# Fitting a nanobody to an L,D-transpeptidase family protein

How does a binder cover a surface where oily side chains lie beside charged and polar ones? Burying hydrocarbon is generally favorable, but a polar group stripped of water needs a new partner. This site on an L,D-transpeptidase family protein from Streptomyces poses that problem across helix, strand and loop surfaces, and the binder is a nanobody (VHH). All structures and binding effects here are computed rather than measured, so they may be mistaken.

Target sequence: MTEPPPVLLRPKDGSVPLGWEAIRVARFYGLQVLTRLNPPGTVVIDPVGQAVYLFVALGATGQWPPLPEQGRLTVTTSVDLPPASRRTPPGTYWLVPPSRGAIRLTNADALRKALADLLPEWTGGLR

Starting nanobody: DVQLVESGGGLVNPGGSLRLSCAASGRDFSKRIMGWFRQAPGKEREFVVAIVLRYAIPDAVSLEGRFTISRDNAKNTVYLQINSLRPEDTAVYYCASENRRSGGDFTDPDGVGYWGQGTLVTVSS

Modelled complex:
């Protein structure tokens, strides 16, 4: 099912034009989380920042627990999306590319659960 | 836990090709991050390429497309196709696998969970 809106950032006024928010996490946690998402949505790699971006529906993280410092986990609406054809470094590139020109969203609850398995400090050490 | 056995190394002429294989044991092969590193004489072991599910993760400095990783989940095997071989590709090539329980930066040798014993590729001049 691929019918999402256009996904490129339009930084005219800093608003999120495309109905998503991005989860940024340290690359090695991000790569591991992919194997717990079957399948993942669109994924961007930032090799300079050693980070991975995954995309969820805008507002989907509203019920998440407060984010831990572990894994450099953040939520952002500002992502330097790579050129459409860039699949390799240098610079940011698409690991899991958009489908038919659109970012495929990852299910936010599935992503939260997968990240919590990898980031025990997020669950308050109750793991 | 996981054992990795490489094969397919040998002596090749410049411009030639080789396919290296890595037979893996252990659970969850299809979900396990697998990859290849190499170590040239006198150099540190360096990341070449990894595969996460079906997606290849190339070396950040090597973008020429001469190295192609693939996996066969039915055979628990990872392959490295090396094309257009050059003398500077001479190295011991190591299969690598993540440790799914502890995590780590797989592109860093210190972050790899399991290593094979290596297979030597020699490119003559």
């Amino acid at each position: 099912m691929t019918e999402p809106p256009p996904v490129l950032l339009r930084p005219k006024d800093g608003s999120v034009p495309l109905g998503w928010e991005a989860i940024r996490v340290a690359r090695f946690y991000g790569l591991q989380v992919l194997t717990r998402l079957n399948p993942p949505g669109t994924v961007v790699i930032d090799p300079v920042g050693q980070a991975v971006y995954l995309f969820v529906a805008l507002g989907a993280t509203g019920q998440w627990p407060p984010l831990p410092e572990q894994g450099r986990l953040t939520v952002t609406t500002s992502v330097d999306l790579p050129p459409a054809s860039r699949r390799t470094p240098p610079g940011t590139y698409w690991l899991v590319p958009p489908s038919r020109g659109a970012i495929r969203l990852t299910n936010a609850d599935a992503l939260r659960k997968a990240l919590a398995d990898l980031l025990p400090e997020w669950t308050g050490g109750l793991r | 836990d996981v054992q990795l056995v490489e094969s397919g190394g040998g002596l090749v002429n410049p411009g030639g090709s080789l396919r290296l294989s890595c037979a893996a044991s252990g659970r969850d092969f299809s979900k396990r991050i697998m990859g290849w590193f190499r170590q040239a004489p006198g150099k540190e072991r360096e990341f070449v390429v990894a595969i996460v599910l079906r997606y290849a993760i190339p070396d950040a400095v090597s973008l020429e497309g001469r190295f192609t990783i693939s996996r066969d989940n039915a055979k628990n095997t990872v392959y490295l196709q090396i094309n257009s071989l050059r003398p500077e590709d001479t190295a011991v090539y190591y299969c690598a696998s993540e440790n799914r329980r502890s995590g780590g930066d797989f592109t860093d040798p210190d972050g790899v969970g399991y290593w094979g014993q290596g297979t030597l590729v020699t490119v003559s001049s």

Residues are numbered sequentially along each chain, not by an antibody scheme. Each design is compared with the baseline, the best design so far.

## CDR1 and CDR2 against the helix and strand

Does mutating binder lysine 31 to serine and tyrosine 55 to leucine weaken the modelled interaction? Lys31 in CDR1 grazes target Thr35, while Tyr55 in CDR2 rests on the target's strand residues Leu95 and Val96. Yes, the predicted interaction weakens greatly. No reliable binding arrangement emerges, and this design cannot separate the effects of its two mutations.

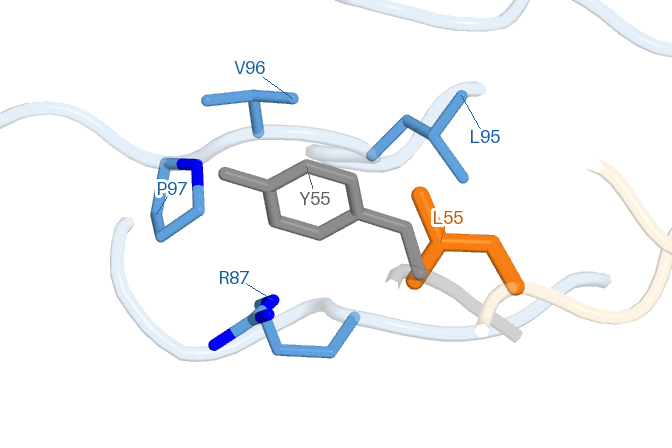
Binder tyrosine 55 to leucine, with the old side chain gray, the new one orange, and target Arg87, Leu95, Val96 and Pro97 blue. Only one of the repeated predictions is pictured each time, with dashes for its possible hydrogen bonds; a bond that most other predictions lack is treated as absent in the text.

Would isoleucine 33 to tyrosine, paired with tyrosine 55 to leucine, be expected to mature the binder's affinity? Ile33 in CDR1 lies against the target's helical Leu31 and Gln32, and binder Tyr55 covers the strand. No, predicted affinity erodes sharply. The nanobody has no dependable placement, and either mutation could be responsible.

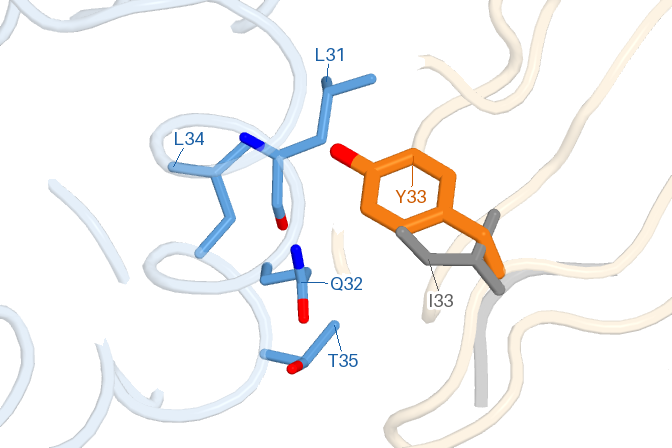
Isoleucine 33 to tyrosine, laid onto the baseline pose, near target Leu31, Gln32, Leu34 and Thr35.

Hypothetically, would isoleucine 33 to phenylalanine alone, at that same contact with target Leu31 and Gln32, make this binder worse or better? Far worse, in the prediction. The bound position becomes uncertain, perhaps because a rigid ring fits poorly where a compact, branched side chain meets the helix.

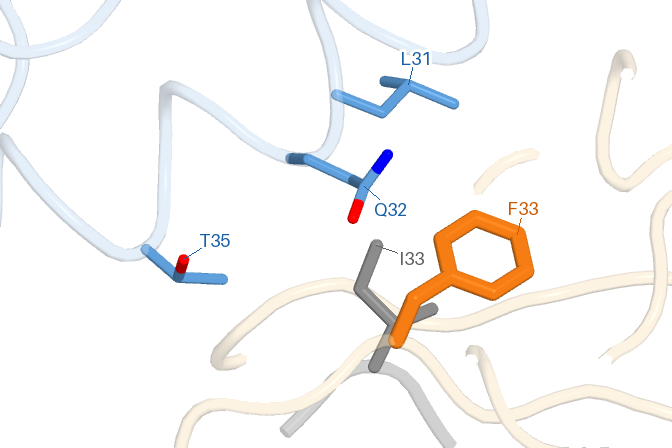
Isoleucine 33 to phenylalanine beside target Leu31, Gln32 and Thr35.

Does binder tyrosine 55 to leucine alone, replacing the ring on target Leu95 and Val96, weaken the computed interaction? Yes, it is predicted to weaken it, and no clear binding arrangement remains. Leucine is hydrophobic too, so the strand probably favors tyrosine's reach or flat face. The starting nanobody remains the baseline.

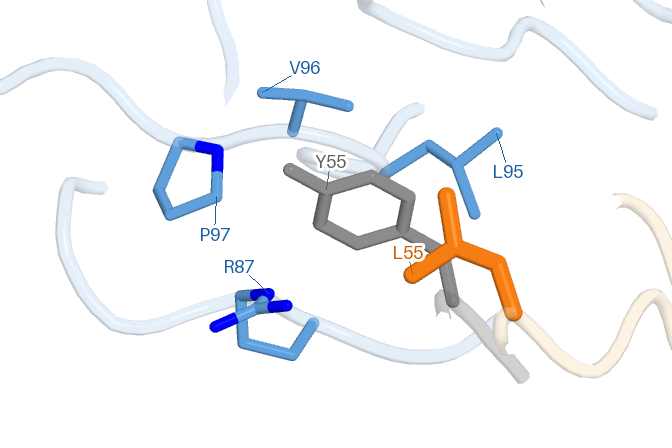
Tyrosine 55 to leucine near target Arg87, Leu95, Val96 and Pro97.

## The margins of CDR2 and CDR3

Would arginine 54 to glutamate with glycine 104 to arginine count as affinity-maturing in the model? Binder Arg54 in CDR2 has no lasting target contact, and Gly104 in CDR3 brushes target Phe28 and Gln32. Yes, the pair matures predicted affinity, and both mutations enter the baseline. Glu54 still has no steady partner, Arg104 only skims target Phe28, and binder Asp105 loses its packing against that ring. These contacts do not explain the gain, and neither mutation can be credited alone.

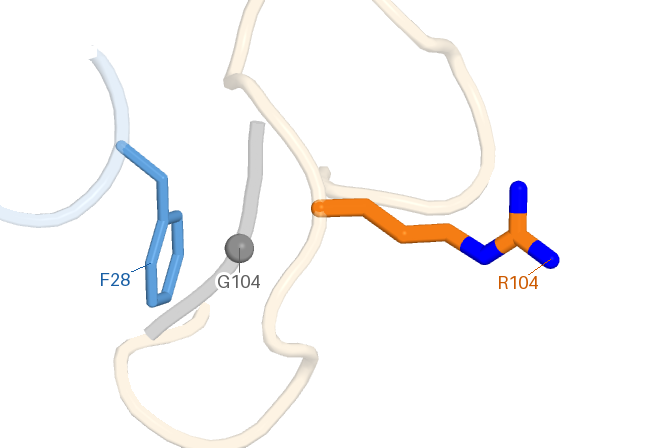
Glycine 104 to arginine beside target Phe28.

Would the binder hypothetically be worse or better with arginine 101 to phenylalanine, at a CDR3 position with no consistent target contact? Neither better nor worse, by the prediction. The ring finds no steady partner either, and Arg101 stays.

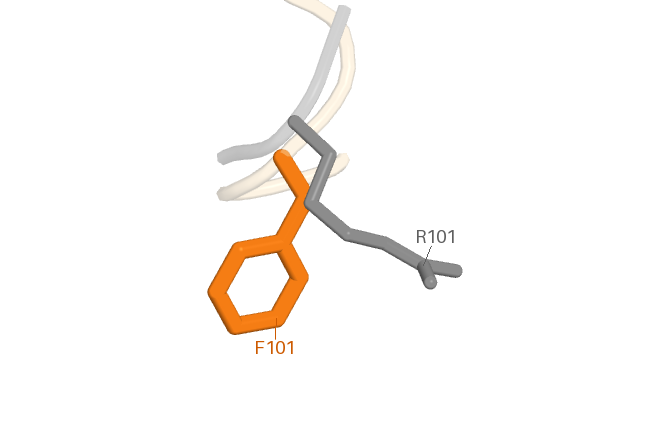
Arginine 101 to phenylalanine, with no target residue near enough to draw.

## Along the target helix

Does binder leucine 53 to threonine weaken the modelled interaction? In the baseline, this CDR2 leucine nestles among target Leu34, Thr35 and Pro40. Yes, the predicted interaction weakens. Thr53 keeps only target Thr35, suggesting that a shorter, more polar side chain cannot span this patch.

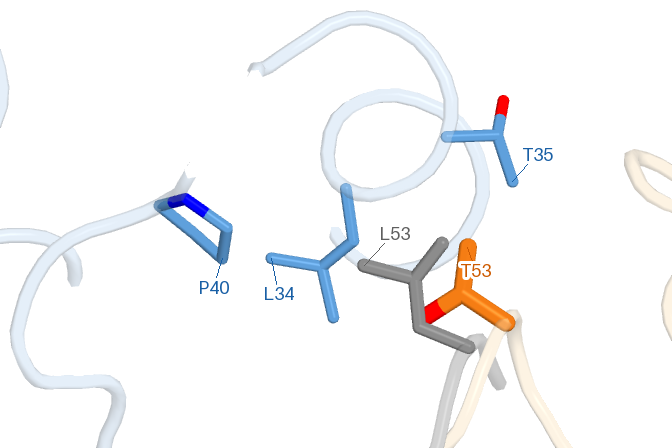
Leucine 53 to threonine beside target Leu34, Thr35 and Pro40.

Would valine 52 to threonine be considered an affinity-maturing change in the model? Binder Val52, in CDR2, sits against target Leu34. No, predicted affinity erodes severely, and the nanobody cannot be placed reliably. Threonine has nearly valine's shape but trades a methyl for a hydroxyl, so the likely cost is a polar group in an oily contact.

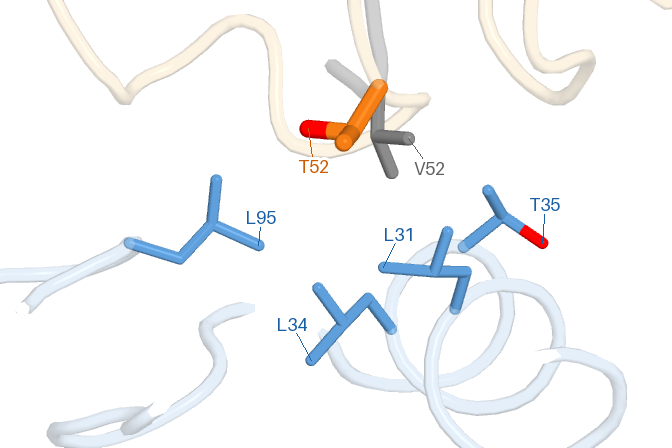
Valine 52 to threonine, laid onto the baseline pose, near target Leu31, Leu34, Thr35 and Leu95.

Hypothetically, would aspartate 105 to methionine make the binder worse or better? Asp105 in CDR3 forms a salt bridge with target Arg27. Much worse, as computed, with no trustworthy bound arrangement. Neutral methionine cannot replace the charge pairing, which probably helps anchor CDR3.

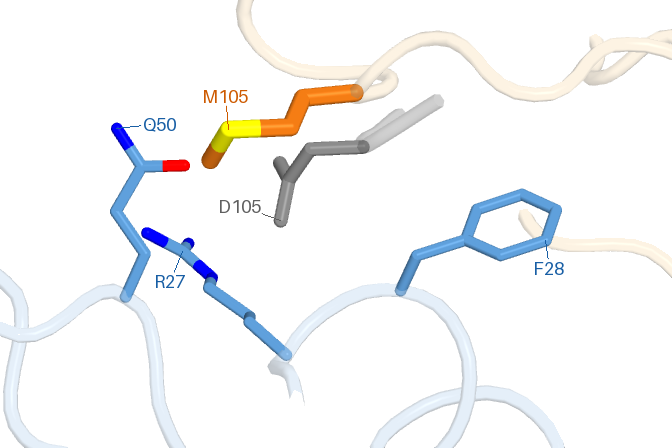
Aspartate 105 to methionine near target Arg27, Phe28 and Gln50.

Does binder isoleucine 33 to tyrosine, now by itself, weaken the modelled interaction? In this baseline Ile33 leans on target Leu31. Yes, weaker binding is predicted. Tyr33 retains that contact, but binder Pro58 loses its packing with target Tyr93. The larger ring may shift the nanobody enough to disturb another part of the interface.

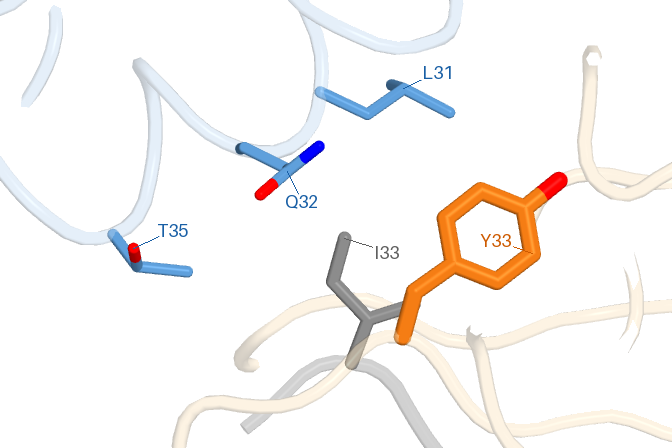
Isoleucine 33 to tyrosine beside target Leu31, Gln32 and Thr35.

Would binder leucine 53 to tyrosine be expected to mature affinity, given that the leucine touches target Leu34, Thr35 and Pro40? No, it erodes predicted affinity. Tyr53 holds only target Thr35, and neighboring binder Val52 loses target Leu34. Since threonine also falls short, this patch seems to favor leucine's intermediate size and nonpolar shape.

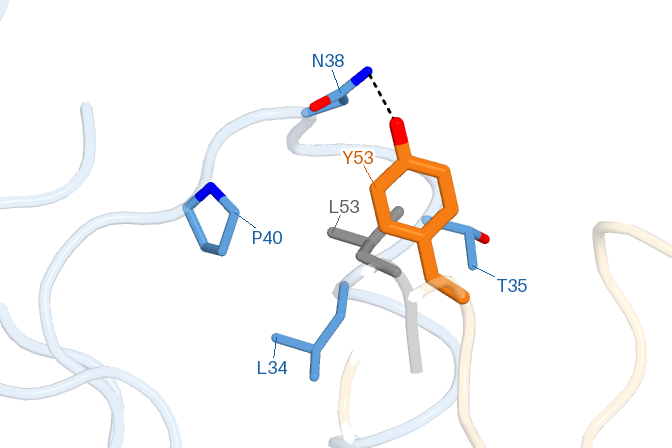
Leucine 53 to tyrosine near target Leu34, Thr35, Asn38 and Pro40.

## Charged side chains in CDR1 and CDR3

Would lysine 31 to arginine, where the binder's lysine lightly touches target Thr35, make modelled binding worse or better? Neither: the prediction is about the same, and Lys31 stays. Arg31 lies against target Thr35 and hydrogen-bonds to its backbone, while binder Glu98 gains a hydrogen bond to target Gln32. However, binder Leu53 loses target Thr35, so gains and losses may cancel.

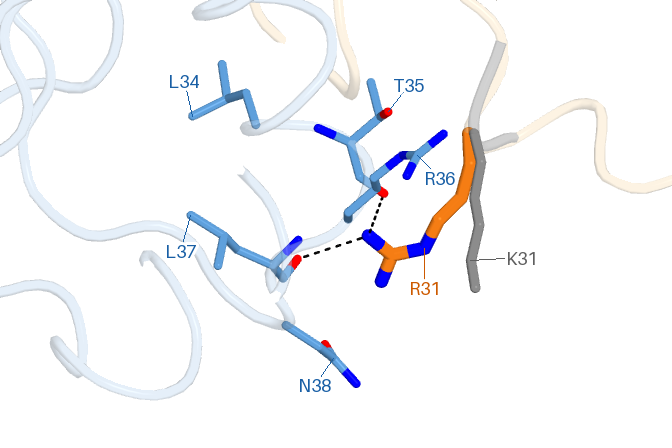
Lysine 31 to arginine beside the target stretch from Leu34 to Asn38.

Does binder glutamate 98 to aspartate weaken the computed interaction? Glu98 in CDR3 only just reaches target Gln32. No, the predicted interaction tightens, and Asp98 joins the baseline. Its own contact remains marginal, but binder Arg100 gains a backbone hydrogen bond with target Arg36. Binder Arg101 forms a salt bridge with target Asp117, although it also approaches the like charge of target Arg36. The shorter acid may help indirectly, by letting CDR3 settle differently.

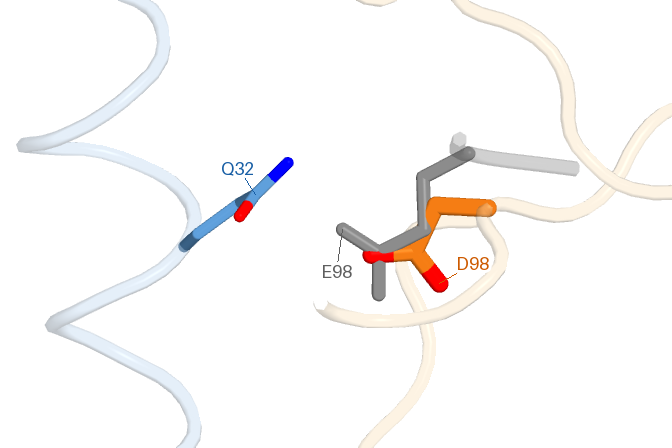
Glutamate 98 to aspartate beside target Gln32.

Would arginine 32 to lysine be affinity-maturing in the model? This binder residue in CDR1 makes no sustained target contact. No, predicted affinity erodes. Lys32 also lacks a target partner, and although binder Leu63 gains contact with target Pro89, binder Arg100 and Arg101 lose their newly formed contacts. Arg32 may therefore support the shape of the binding loops.

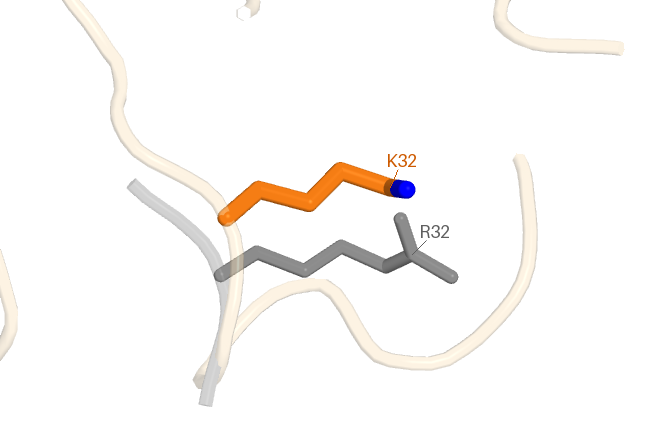
Arginine 32 to lysine, with no target residue close enough to show.

## Across the helix, the strand and the CDR3 rim

Hypothetically, would isoleucine 33 to valine plus aspartate 105 to asparagine make this binder worse or better? Ile33 contacts target Leu31, while Asp105 pairs with target Arg27 and rests against target Phe28. Far worse, according to the prediction, which gives no settled placement. One mutation trims a hydrophobic contact and the other removes a charge; either or both could account for the loss.

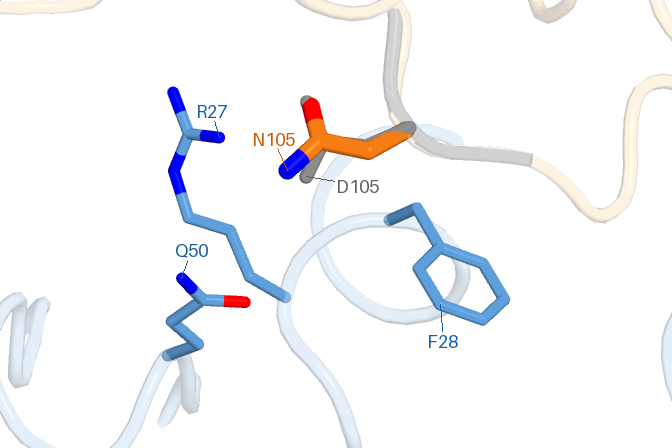
Aspartate 105 to asparagine, laid onto the baseline pose, near target Arg27, Phe28 and Gln50.

Does binder tyrosine 55 to threonine, at the contact with target Leu95 and Val96, weaken the modelled interaction? Yes, it is predicted to weaken it greatly. Thr55 reaches only target Leu95, and binder Leu53 loses target Leu34. As with leucine here, the smaller side chain seems unable to replace the ring's broad coverage.

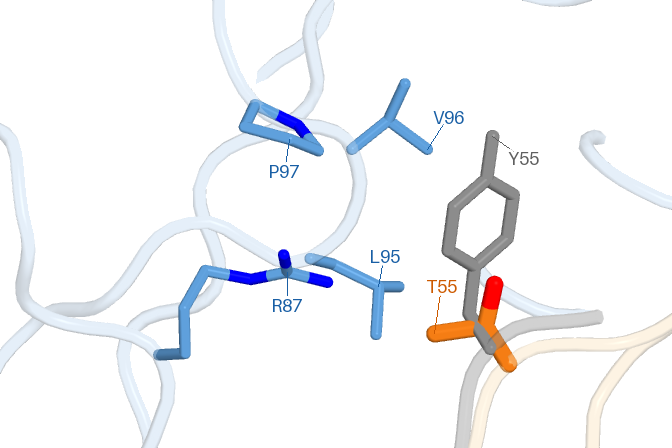
Tyrosine 55 to threonine near target Arg87, Leu95, Val96 and Pro97.

Would arginine 101 to phenylalanine be expected to mature affinity in the present baseline? Binder Arg101, close to target Arg36, now makes both a salt bridge with target Asp117 and a hydrogen bond to its backbone. No, it erodes predicted affinity. Phe101 merely brushes target Phe28, binder Asp105 loses that ring, and binder Arg100 loses its backbone hydrogen bond with target Arg36. A previously neutral mutation probably becomes costly because the arginine now has a partner.

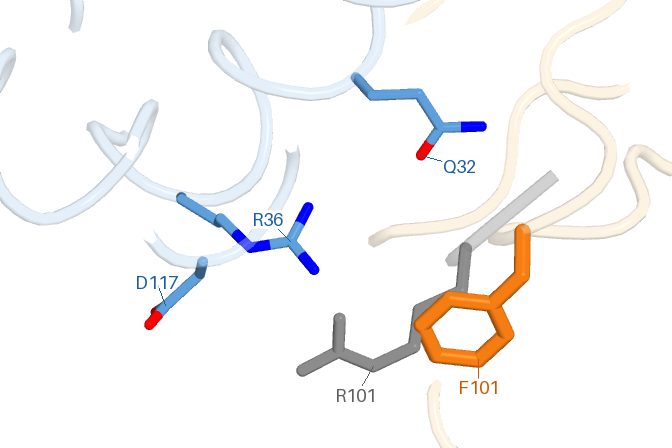
Arginine 101 to phenylalanine near target Gln32, Arg36 and Asp117.

Would threonine 107 to proline hypothetically make the binder worse or better? Thr107 in CDR3 has only glancing contact with target Arg27. Better, in the prediction, and Pro107 enters the baseline. Its own contact stays slight, but binder Asp105 now packs against target Arg27 and hydrogen-bonds to the backbone of target Phe28. Binder Val52 trades target Leu31 for Leu95, binder Ile57 loses target Leu95, and binder Arg100 loses its backbone hydrogen bond with target Arg36. Proline restricts the backbone and may hold CDR3 in a shape that presents Asp105 well.

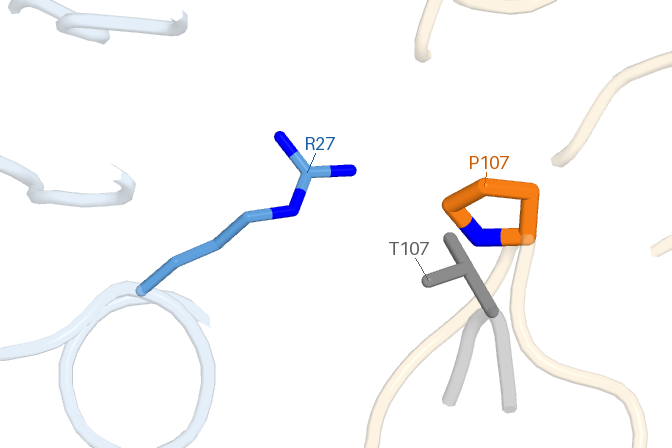
Threonine 107 to proline beside target Arg27.

## The whole interface

The best design overall carries arginine 54 to glutamate, glutamate 98 to aspartate, glycine 104 to arginine and threonine 107 to proline. It is predicted to bind far better than the starting nanobody, and its interface is modelled with confidence.

Its sequence: DVQLVESGGGLVNPGGSLRLSCAASGRDFSKRIMGWFRQAPGKEREFVVAIVLEYAIPDAVSLEGRFTISRDNAKNTVYLQINSLRPEDTAVYYCASDNRRSGRDFPDPDGVGYWGQGTLVTVSS

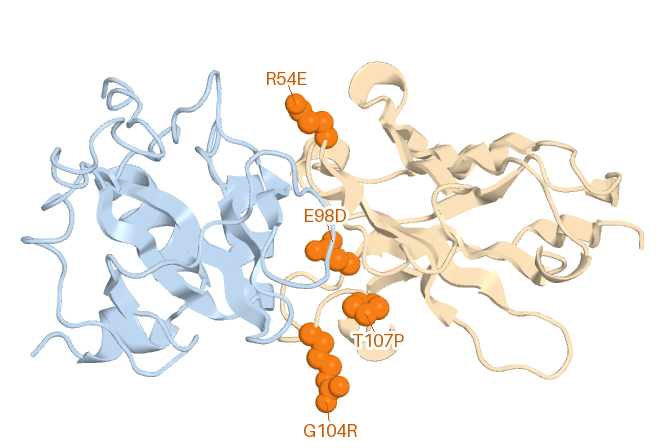
The final complex, with the target pale blue, the binder pale orange, and side chains that differ from the start as orange spheres.

The predictions favor a closely fitted hydrophobic center. Binder Ile33 and Ile57 cover target Leu31, binder Val52 meets target Leu34 and Leu95, and binder Leu53 spans target Leu34, Thr35 and Pro40. Binder Tyr55 spreads over target Leu95, Val96 and Pro97, while binder Pro58 rests on target Thr88 and Tyr93. Aliphatic side chains of the original size are favored at binder positions 33, 52 and 53, and a broad aromatic one at 55.

In the binder's CDR3, they favor aspartate at 105 to pair with target Arg27, which also makes a backbone hydrogen bond with binder Phe106. They also favor proline at 107 and aspartate at 98, which hydrogen-bonds to target Gln32 in the final model. Binder Glu54 and Arg104 are supported only as a pair.

On the binder, the predictions argue against rings at 33 or 53, threonine at 52 or 53, smaller side chains at 55, and loss of the charge at 105. They also favor keeping binder Arg32 and Arg101, whose value may depend on how the surrounding loops sit.